Side-chain swaps in an antibody Fv directed at a Paenibacillus protein

The target is a Tyr recombinase domain-containing protein from Paenibacillus.

Target sequence: MSRITKDELVLFISDLEKYEDIALLLCTFLGITREELSTLTVNSVLKDDLFLYDRDKTRVFNYNDTSEHQLLRSLLARMNEEEIRNISRNMDERFVRLGELINMKNMTFDYIRASGKEAGTF

Starting Fv, with heavy chain (HC) and light chain (LC) each numbered sequentially: VH: QVQLKESGPGLVAPSQSLSITCTVSGFSLSTHFVSWIRQPPGKGLEWLGVINPDGDTHYNSAFLSRLSISKDNSKSQVFLKMNSLQTDDTAIYYCVRLKAGDDQVWGAGTTVTVSS VL: DVLMTQTPLSLPVSLGDQASISCRSSQSVLFFGEVNNLEWYLQKPGQSPQLLIYKAFYRASGVPDRFSGSGSGTDFTLKINRVEAEDLGLYYCFQTFKYPFTFGGGTKLEIK

Predicted structure:
């Protein structure tokens, strides 16, 4: 099974309406973990960075000049507190539904994250 | 084999309501958007509205007060209702699966004539 | 609402001519600086519209390579390199960036 490419992902997300779904796909493709996603708030969203928490550890996710990074930066800046908290809500069910839109039966968090790794995003 | 098929009344009197059913096959209404588009005789295409997988709807501003789109996912049917028909509502009405990249599909259309 | 303005309204050609059709939107249809949510359709007489170009640039399956799309943001062009008889009909641009989705007014490609 071939991985989804960056270009395929960007075309796919341009057809989506919910910012939460777009952010979920982008964050996952960029190597943000389940735990980091579950703890996102508006306070995580900084002007040039994304502040991530994983229980005992914190890290700063720096946006670079790539299209996927700038897309995520612009998107998160437009989202309210509820939308940001919803990024991780029911993500496994949402990955299944999102996969159906592109005729992909097994789209999962792990599939999208692995695709991002193969594309060299992290 | 993705298909959409419109079924409508053909002839409708002015001031009456239009009801058209779009029956879909080969895809799920819980996953895909379905739009309604019409074309009056000798005129251009006119997007009427959409129903999303979650049941949310959006309508063309000109039709907002008299247009309703609904669906029944278990029957694979989408419904268009338009009130207060006038003769200029005569058109071919299409249901369409849009925003599937290269993978969009149009119904064959159903002609509705509004005449006494 | 995003207004889509097509020119020309009518485009008479001889077979083998190059044809260009313009579509201008009143607002940008460029998704986050990356993807133009702009489509081109051909409607042949007595038929449903068929997709030619999606995302401004990409030919739909089965569309000959004599069709090409260009432009970005607010200004888009459909080019037909060598017009064939099967290319005659009504051409529409269509934006799916912002509700309500809107068509251009159409361009009739016809024989001189």
């Amino acid at each position: 099974m071939s991985r989804i490419t960056k270009d395929e992902l960007v075309l796919f997300i341009s057809d989506l309406e919910k910012y939460e779904d777009i952010a979920l796909l982008l964050c996952t493709f960029l190597g943000i973990t389940r735990e980091e996603l579950s703890t996102l708030t508006v306070n995580s969203v900084l002007k040039d960075d994304l502040f991530l928490y994983d229980r005992d550890k914190t890290r700063v996710f720096n946006y670079n000049d790539t299209s996927e990074h700038q897309l995520l930066r612009s998107l998160l800046a437009r989202m309210n507190e509820e939308e940001i908290r919803n990024i991780s809500r029911n993500m496994d069910e949402r990955f299944v539904r999102l996969g159906e839109l592109i005729n992909m039966k097994n789209m999962t968090f792990d599939y999208i994250r692995a695709s991002g790794k193969e594309a060299g995003t992290f | 084999q993705v298909q959409l098929k419109e079924s409508g009344p053909g002839l409708v009197a002015p001031s009456q309501s239009l009801s058209i059913t779009c029956t879909v096959s080969g895809f799920s209404l819980s996953t895909h958007f379905v739009s309604w588009i019409r074309q009056p005789p000798g005129k251009g295409l006119e997007w009427l509205g959409v129903i999303n997988p979650d049941g949310d709807t959006h309508y063309n501003s000109a039709f907002l007060s008299r247009l309703s789109i609904s669906k029944d996912n278990s029957k694979s049917q989408v419904f268009l209702k338009m009130n207060s028909l006038q003769t200029d509502d005569t058109a071919i009405y299409y249901c369409v699966r849009l925003k599937a990249g290269d993978d969009q599909v149009w119904g064959a259309g159903t002609t509705v004539t509004v005449s006494s | 609402d995003v207004l889509m303005t097509q020119t020309p309204l009518s485009l008479p050609v001889s077979l083998g001519d190059q044809a260009s059709i313009s579509c201008r939107s009143s607002q940008s249809v460029l998704f986050f600086g990356e993807v133009n949510n702009l489509e081109w359709y051909l409607q042949k007489p007595g038929q449903s519209p068929q997709l030619l170009i999606y995302k401004a640039f990409y030919r739909a399956s089965g569309v000959p390579d004599r069709f090409s799309g260009s432009g970005s943001g607010t200004d888009f062009t459909l080019k037909i390199n060598r017009v064939e008889a099967e290319d005659l009909g009504l051409y529409y641009c269509f934006q799916t960036f912002k509700y309500p989705f809107t068509f251009g007014g159409g361009t009739k490609l016809e024989i001189k």

All structures and changes in binding described here are computed predictions, not measurements.

The first variant swaps LC Lys55 to Leu and LC Tyr99 to Phe, and the calculation strongly disfavors it against the starting design, which remains the incumbent. In CDR-L2, Lys55 lies against target Leu11, hydrogen-bonds to Ser14 and forms a salt bridge with Asp15, while Tyr99 in CDR-L3 hydrogen-bonds to target Glu17. Neither new side chain can make such polar bonds, which may explain why no reliable pose emerges.

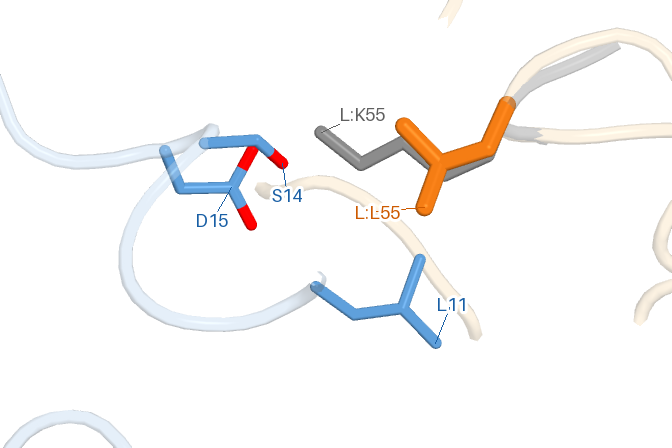
LC Lys55 to Leu is overlaid on the incumbent's pose, with the old side chain gray, the new one orange and target Leu11, Ser14 and Asp15 blue. Throughout, dashed lines are the polar contacts of just the one model drawn; only those that persist from model to model count as bonds in the text.

Swapping HC Asp54 to Pro is strongly disfavored. This CDR-H2 aspartate pairs with target Lys18, and with proline in its place the Fv cannot be positioned confidently. Proline both removes the charge and constrains the backbone, so either effect could be responsible.

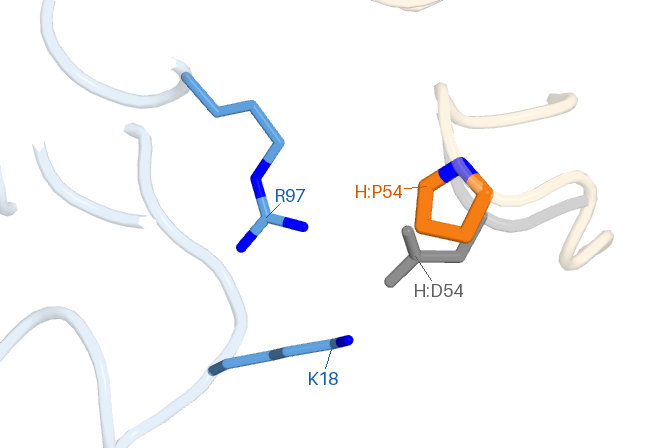
HC Asp54 to Pro is overlaid near target Lys18 and Arg97.

LC Phe31 to Tyr is heavily disfavored by the calculation. The CDR-L1 phenyl ring rests on Ile13, Ser14 and Ile22 in the target's helices, and one added hydroxyl leaves the pose uncertain. This largely nonpolar patch probably offers the hydroxyl no suitable partner.

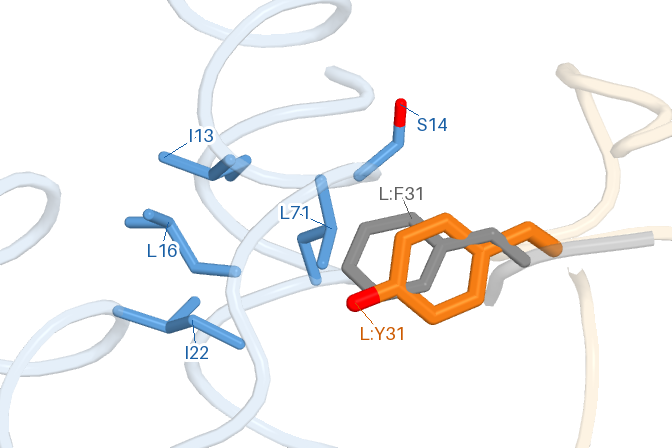
LC Phe31 to Tyr is overlaid among target Ile13, Ser14, Leu16, Ile22 and Leu71.

Pairing LC Phe31 to Ile with LC Tyr99 to Arg gives a strongly disfavored variant with no dependable pose. Isoleucine lacks the flat face that covers target Ile13 and Ile22. Arginine could in principle pair with target Glu17, but charge complementarity does not rescue this combination.

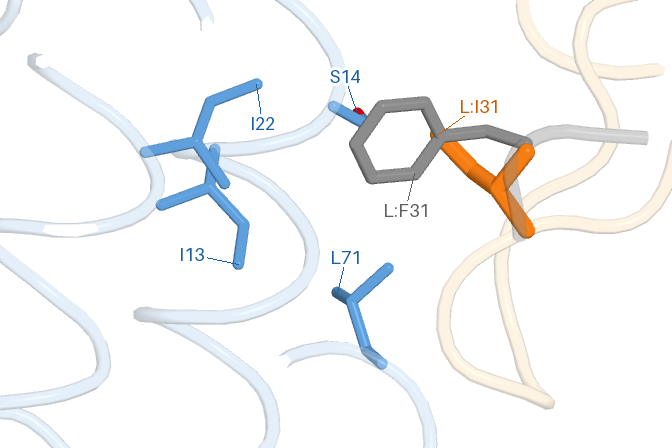
LC Phe31 to Ile is shown with target Ile13, Ser14, Ile22 and Leu71.

A variant combining HC Gly101 to Ala, LC Phe31 to Tyr and LC Lys55 to Val is disfavored by a wide margin. Its placement is unresolved, as with the tyrosine alone. Little can therefore be concluded about losing the lysine's bridge to target Asp15, or about Gly101 in CDR-H3, which only grazes that aspartate.

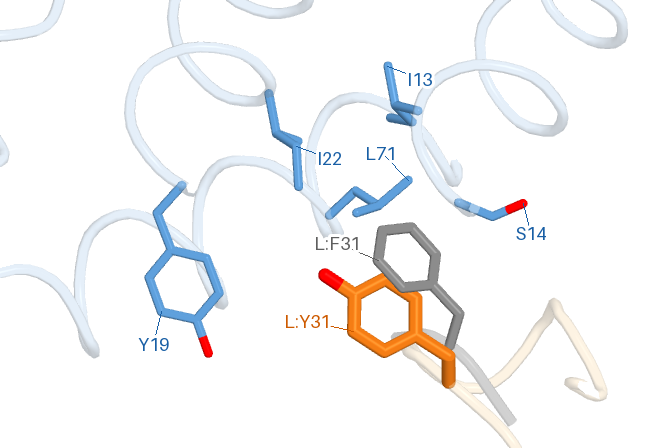
LC Phe31 to Tyr is overlaid beside target Ile13, Ser14, Tyr19, Ile22 and Leu71.

With LC Phe31 to Ala, LC Val35 to Leu and LC Tyr99 to Leu, the design is strongly disfavored. The swaps remove the CDR-L1 ring, enlarge a valine seated against target Val10, Leu11 and Ser14, and give up a hydrogen bond to target Glu17. Any of these could account for the lack of a credible pose.

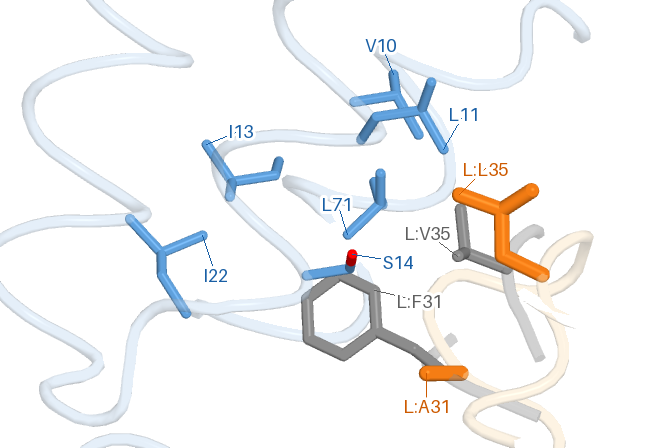
LC Val35 to Leu and Phe31 to Ala are overlaid near target Val10, Leu11, Ile13, Ser14 and Ile22.

Together, HC Asn52 to Asp, HC Asp54 to Leu and LC Asn37 to Thr are heavily disfavored. In CDR-H2, an acid replaces a hydrogen-bond partner of target Glu17, inviting repulsion, and leucine cannot form the bridge to target Lys18. In CDR-L1, threonine may be too short to reach the backbone of target Ser14 as asparagine does. Without a trustworthy pose, these explanations remain conjecture.

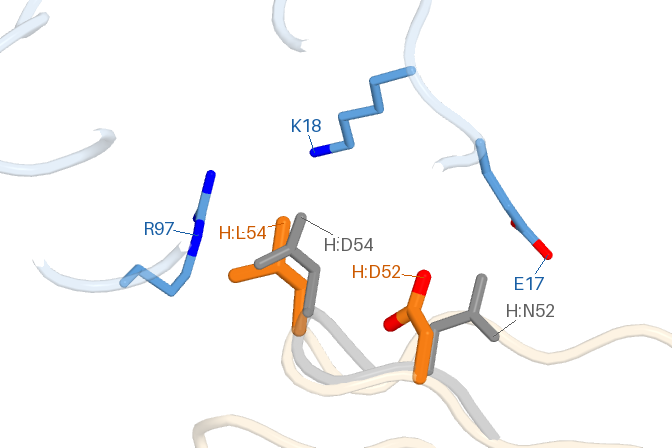
HC Asp54 to Leu and Asn52 to Asp are overlaid near target Glu17, Lys18 and Arg97.

Pairing HC Ala100 to Gly with HC Asp103 to Leu is strongly favored by the calculation, and this variant becomes the incumbent. Both positions lie in CDR-H3. Ala100 has no consistent target contact, whereas the glycine backbone hydrogen-bonds to target Asp15. Asp103 only brushes target Asn103, whereas leucine settles against Ile102, a natural hydrophobic partner. The loop appears to gain both polar and nonpolar purchase, though neither swap can be credited alone.

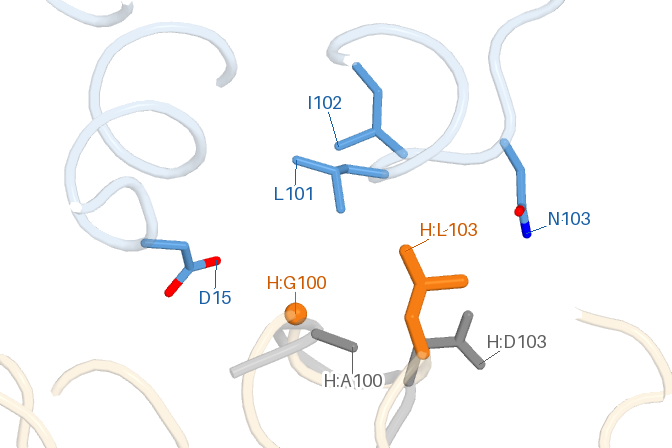
HC Asp103 to Leu and Ala100 to Gly appear with target Asp15, Leu101, Ile102 and Asn103.

HC Asp54 to Asn, LC Val35 to Ile and LC Tyr99 to Thr are, in combination, strongly disfavored. The first neutralizes the partner of target Lys18, the second adds bulk beside target Leu11, and the third probably withdraws the hydroxyl from the reach of target Glu17. Even with the revised CDR-H3, no clear binding mode is predicted.

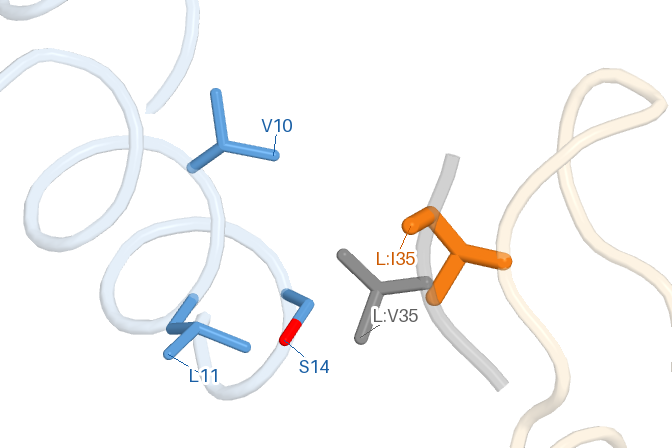
LC Val35 to Ile is overlaid against target Val10, Leu11 and Ser14.

The next variant carries HC Phe33 to Tyr, LC Glu34 to Leu and LC Asn37 to Gln; the calculation favors it, and all three are kept. In CDR-H1, tyrosine leans on target Glu17 as phenylalanine does. In CDR-L1, leucine retains the glutamate's contacts with target Ser67 and Leu71 and adds Val10, while glutamine preserves the bond to the target's Ser14 backbone and also nestles against that residue. Removing a charge from hydrophobic surroundings plausibly helps, but is not tested separately. The gain comes even though LC Phe31 loses target Leu71 and LC Val35 loses target Val10.

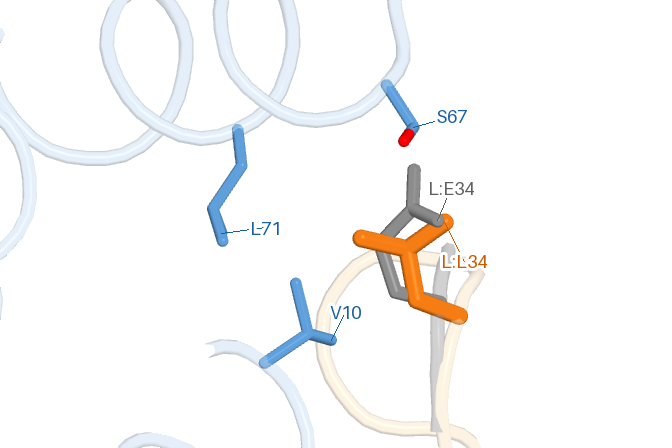
LC Glu34 to Leu is shown with target Val10, Ser67 and Leu71.

Combining LC Phe31 to Leu, LC Tyr58 to Pro and LC Phe101 to Tyr is disfavored. The leucine keeps target Ser14 but loses Ile13 and Ile22, and neighbouring LC Phe32 parts from target Ser74, Leu75 and Arg78. Proline in CDR-L2 gives up target Leu11, while either ring at CDR-L3 position 101 scarcely meets target Glu17. New HC contacts with target Glu100 and Asn103 apparently do not offset the looser LC packing.

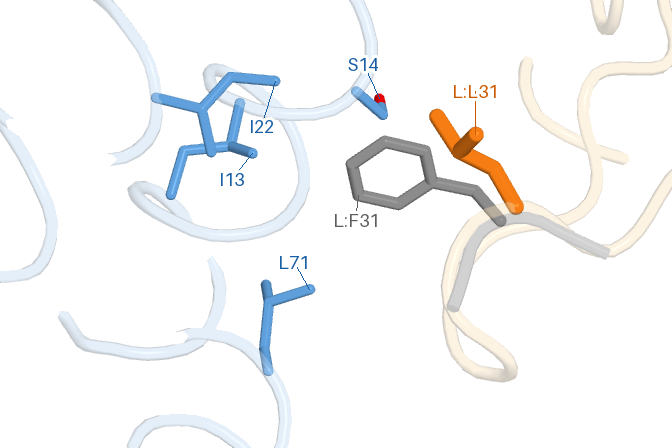
LC Phe31 to Leu appears among target Ile13, Ser14, Ile22 and Leu71.

LC Phe31 to Trp is favored by the calculation and joins the incumbent. The indole holds target Ile13, Ser14 and Ile22 and extends to Leu71. Broader coverage of this hydrophobic patch seems to outweigh the packing lost between LC Leu34 and target Val10, and between LC Gln37 and target Ser14.

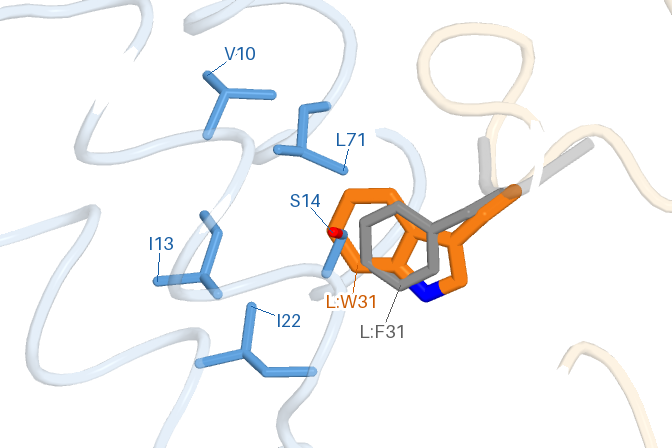
LC Phe31 to Trp is shown with target Val10, Ile13, Ser14, Ile22 and Leu71.

Swapping HC Gly100 to Thr is neither favored nor disfavored, so glycine stays. The hydrogen bond to target Asp15 persists, although LC Phe32 loses touch with target Tyr19. That bond comes from the main chain and evidently does not require glycine's small size or flexibility.

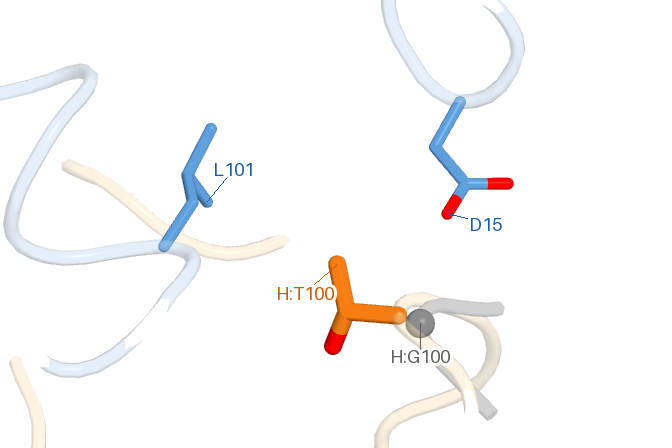
HC Gly100 to Thr appears beside target Asp15 and Leu101.

HC Thr31 to Ser leaves the prediction essentially unchanged and is not retained. Either CDR-H1 residue hydrogen-bonds to target Glu100, but packing shifts from target Leu101 to Glu100. Meanwhile HC His32 engages target Glu100 and HC Tyr33 meets target Leu101, suggesting that neighbours compensate for the missing methyl group.

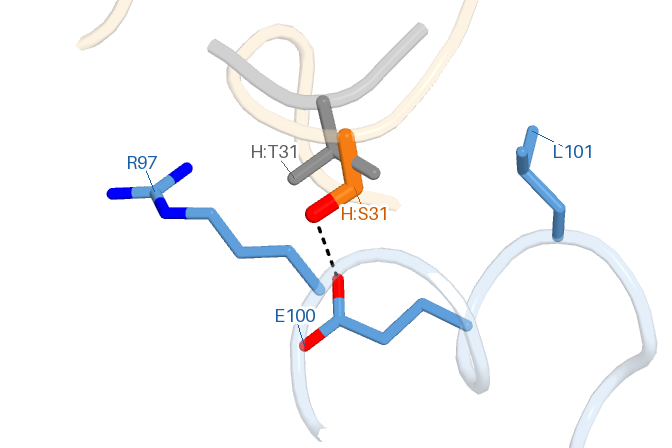
HC Thr31 to Ser is shown with target Arg97, Glu100 and Leu101.

With HC Ser30 to Asn, the calculation shows no clear preference, and the incumbent stands. Both side chains merely skim target Arg97, as expected of a CDR-H1 position at the rim of the interface.

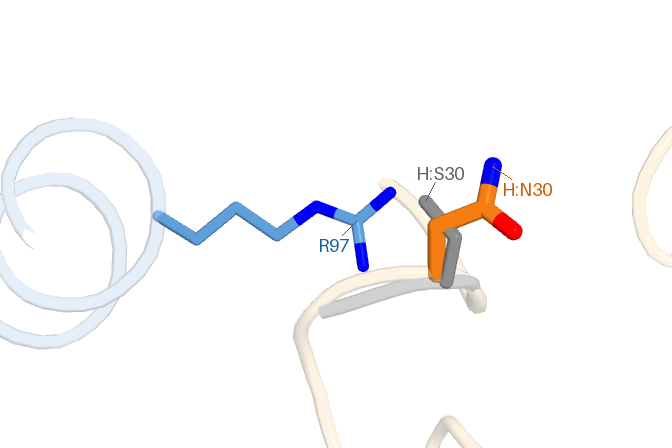
HC Ser30 to Asn appears next to target Arg97.

A variant with HC Tyr33 to Asn, LC Trp31 to Phe and LC Lys55 to Thr is strongly disfavored and has no well-defined pose. Returning to phenylalanine should cost the reach to target Leu71, but that swap alone only restores an earlier incumbent. The further damage probably comes from losing the ring against target Glu17, the salt bridge to target Asp15, or both.

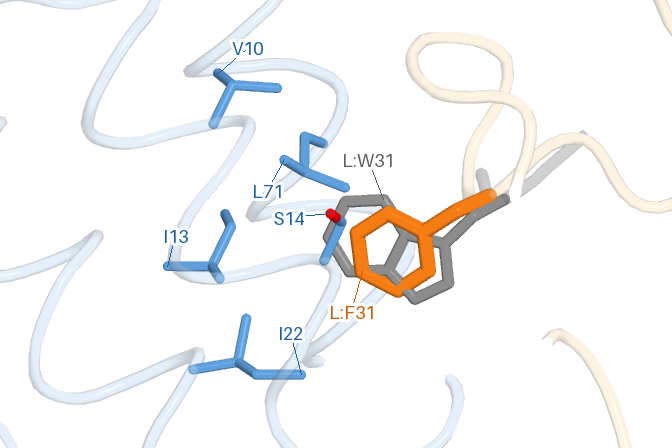
LC Trp31 to Phe is shown with target Val10, Ile13, Ser14, Ile22 and Leu71.

The best design thus carries HC Phe33 to Tyr, Ala100 to Gly and Asp103 to Leu, with LC Phe31 to Trp, Glu34 to Leu and Asn37 to Gln. The calculation strongly favors it over the start and models its interface with confidence.

Final sequence: VH: QVQLKESGPGLVAPSQSLSITCTVSGFSLSTHYVSWIRQPPGKGLEWLGVINPDGDTHYNSAFLSRLSISKDNSKSQVFLKMNSLQTDDTAIYYCVRLKGGDLQVWGAGTTVTVSS VL: DVLMTQTPLSLPVSLGDQASISCRSSQSVLWFGLVNQLEWYLQKPGQSPQLLIYKAFYRASGVPDRFSGSGSGTDFTLKINRVEAEDLGLYYCFQTFKYPFTFGGGTKLEIK

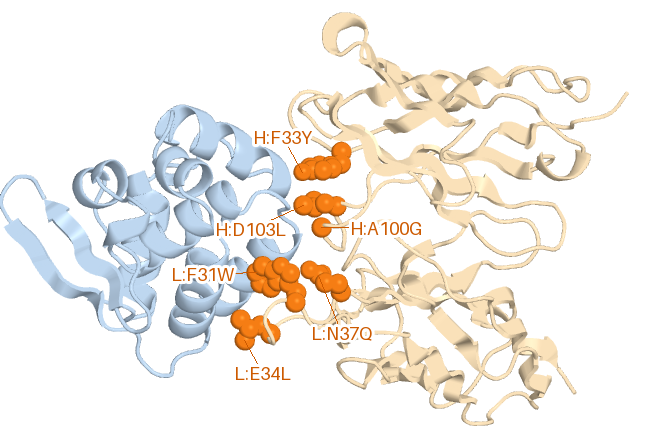
The final complex has the target in pale blue, the Fv in pale orange and the swapped side chains as orange spheres.

Against this target, the predictions favor a hydrophobic CDR-L1 spread across the helices. LC position 31 does best with tryptophan over target Ile13, Ile22 and Leu71, supported by LC Phe32, Leu34 and Val35 and by LC Tyr58 on target Leu11. Tyrosine at LC position 31 is disfavored by itself, as is every combination with an aliphatic residue there. In CDR-H3, the favored arrangement couples a nonpolar HC Leu103 on target Ile102 with a backbone bond from HC position 100, glycine or threonine, to target Asp15.

The predictions also favor keeping the polar partners: a positive LC Lys55 for target Asp15, a negative HC Asp54 for target Lys18, LC Tyr99 and an aromatic HC position 33 for target Glu17, and an amide at LC position 37 for the target's Ser14 backbone. HC Lys99 also bridges to target Glu17 but is untested. Every variant altering LC Lys55, LC Tyr99 or HC Asp54 is strongly disfavored, so these are best left alone, although only the proline at HC position 54 is tested singly. HC positions 30 and 31 accept the small polar swaps tried with little change in predicted binding.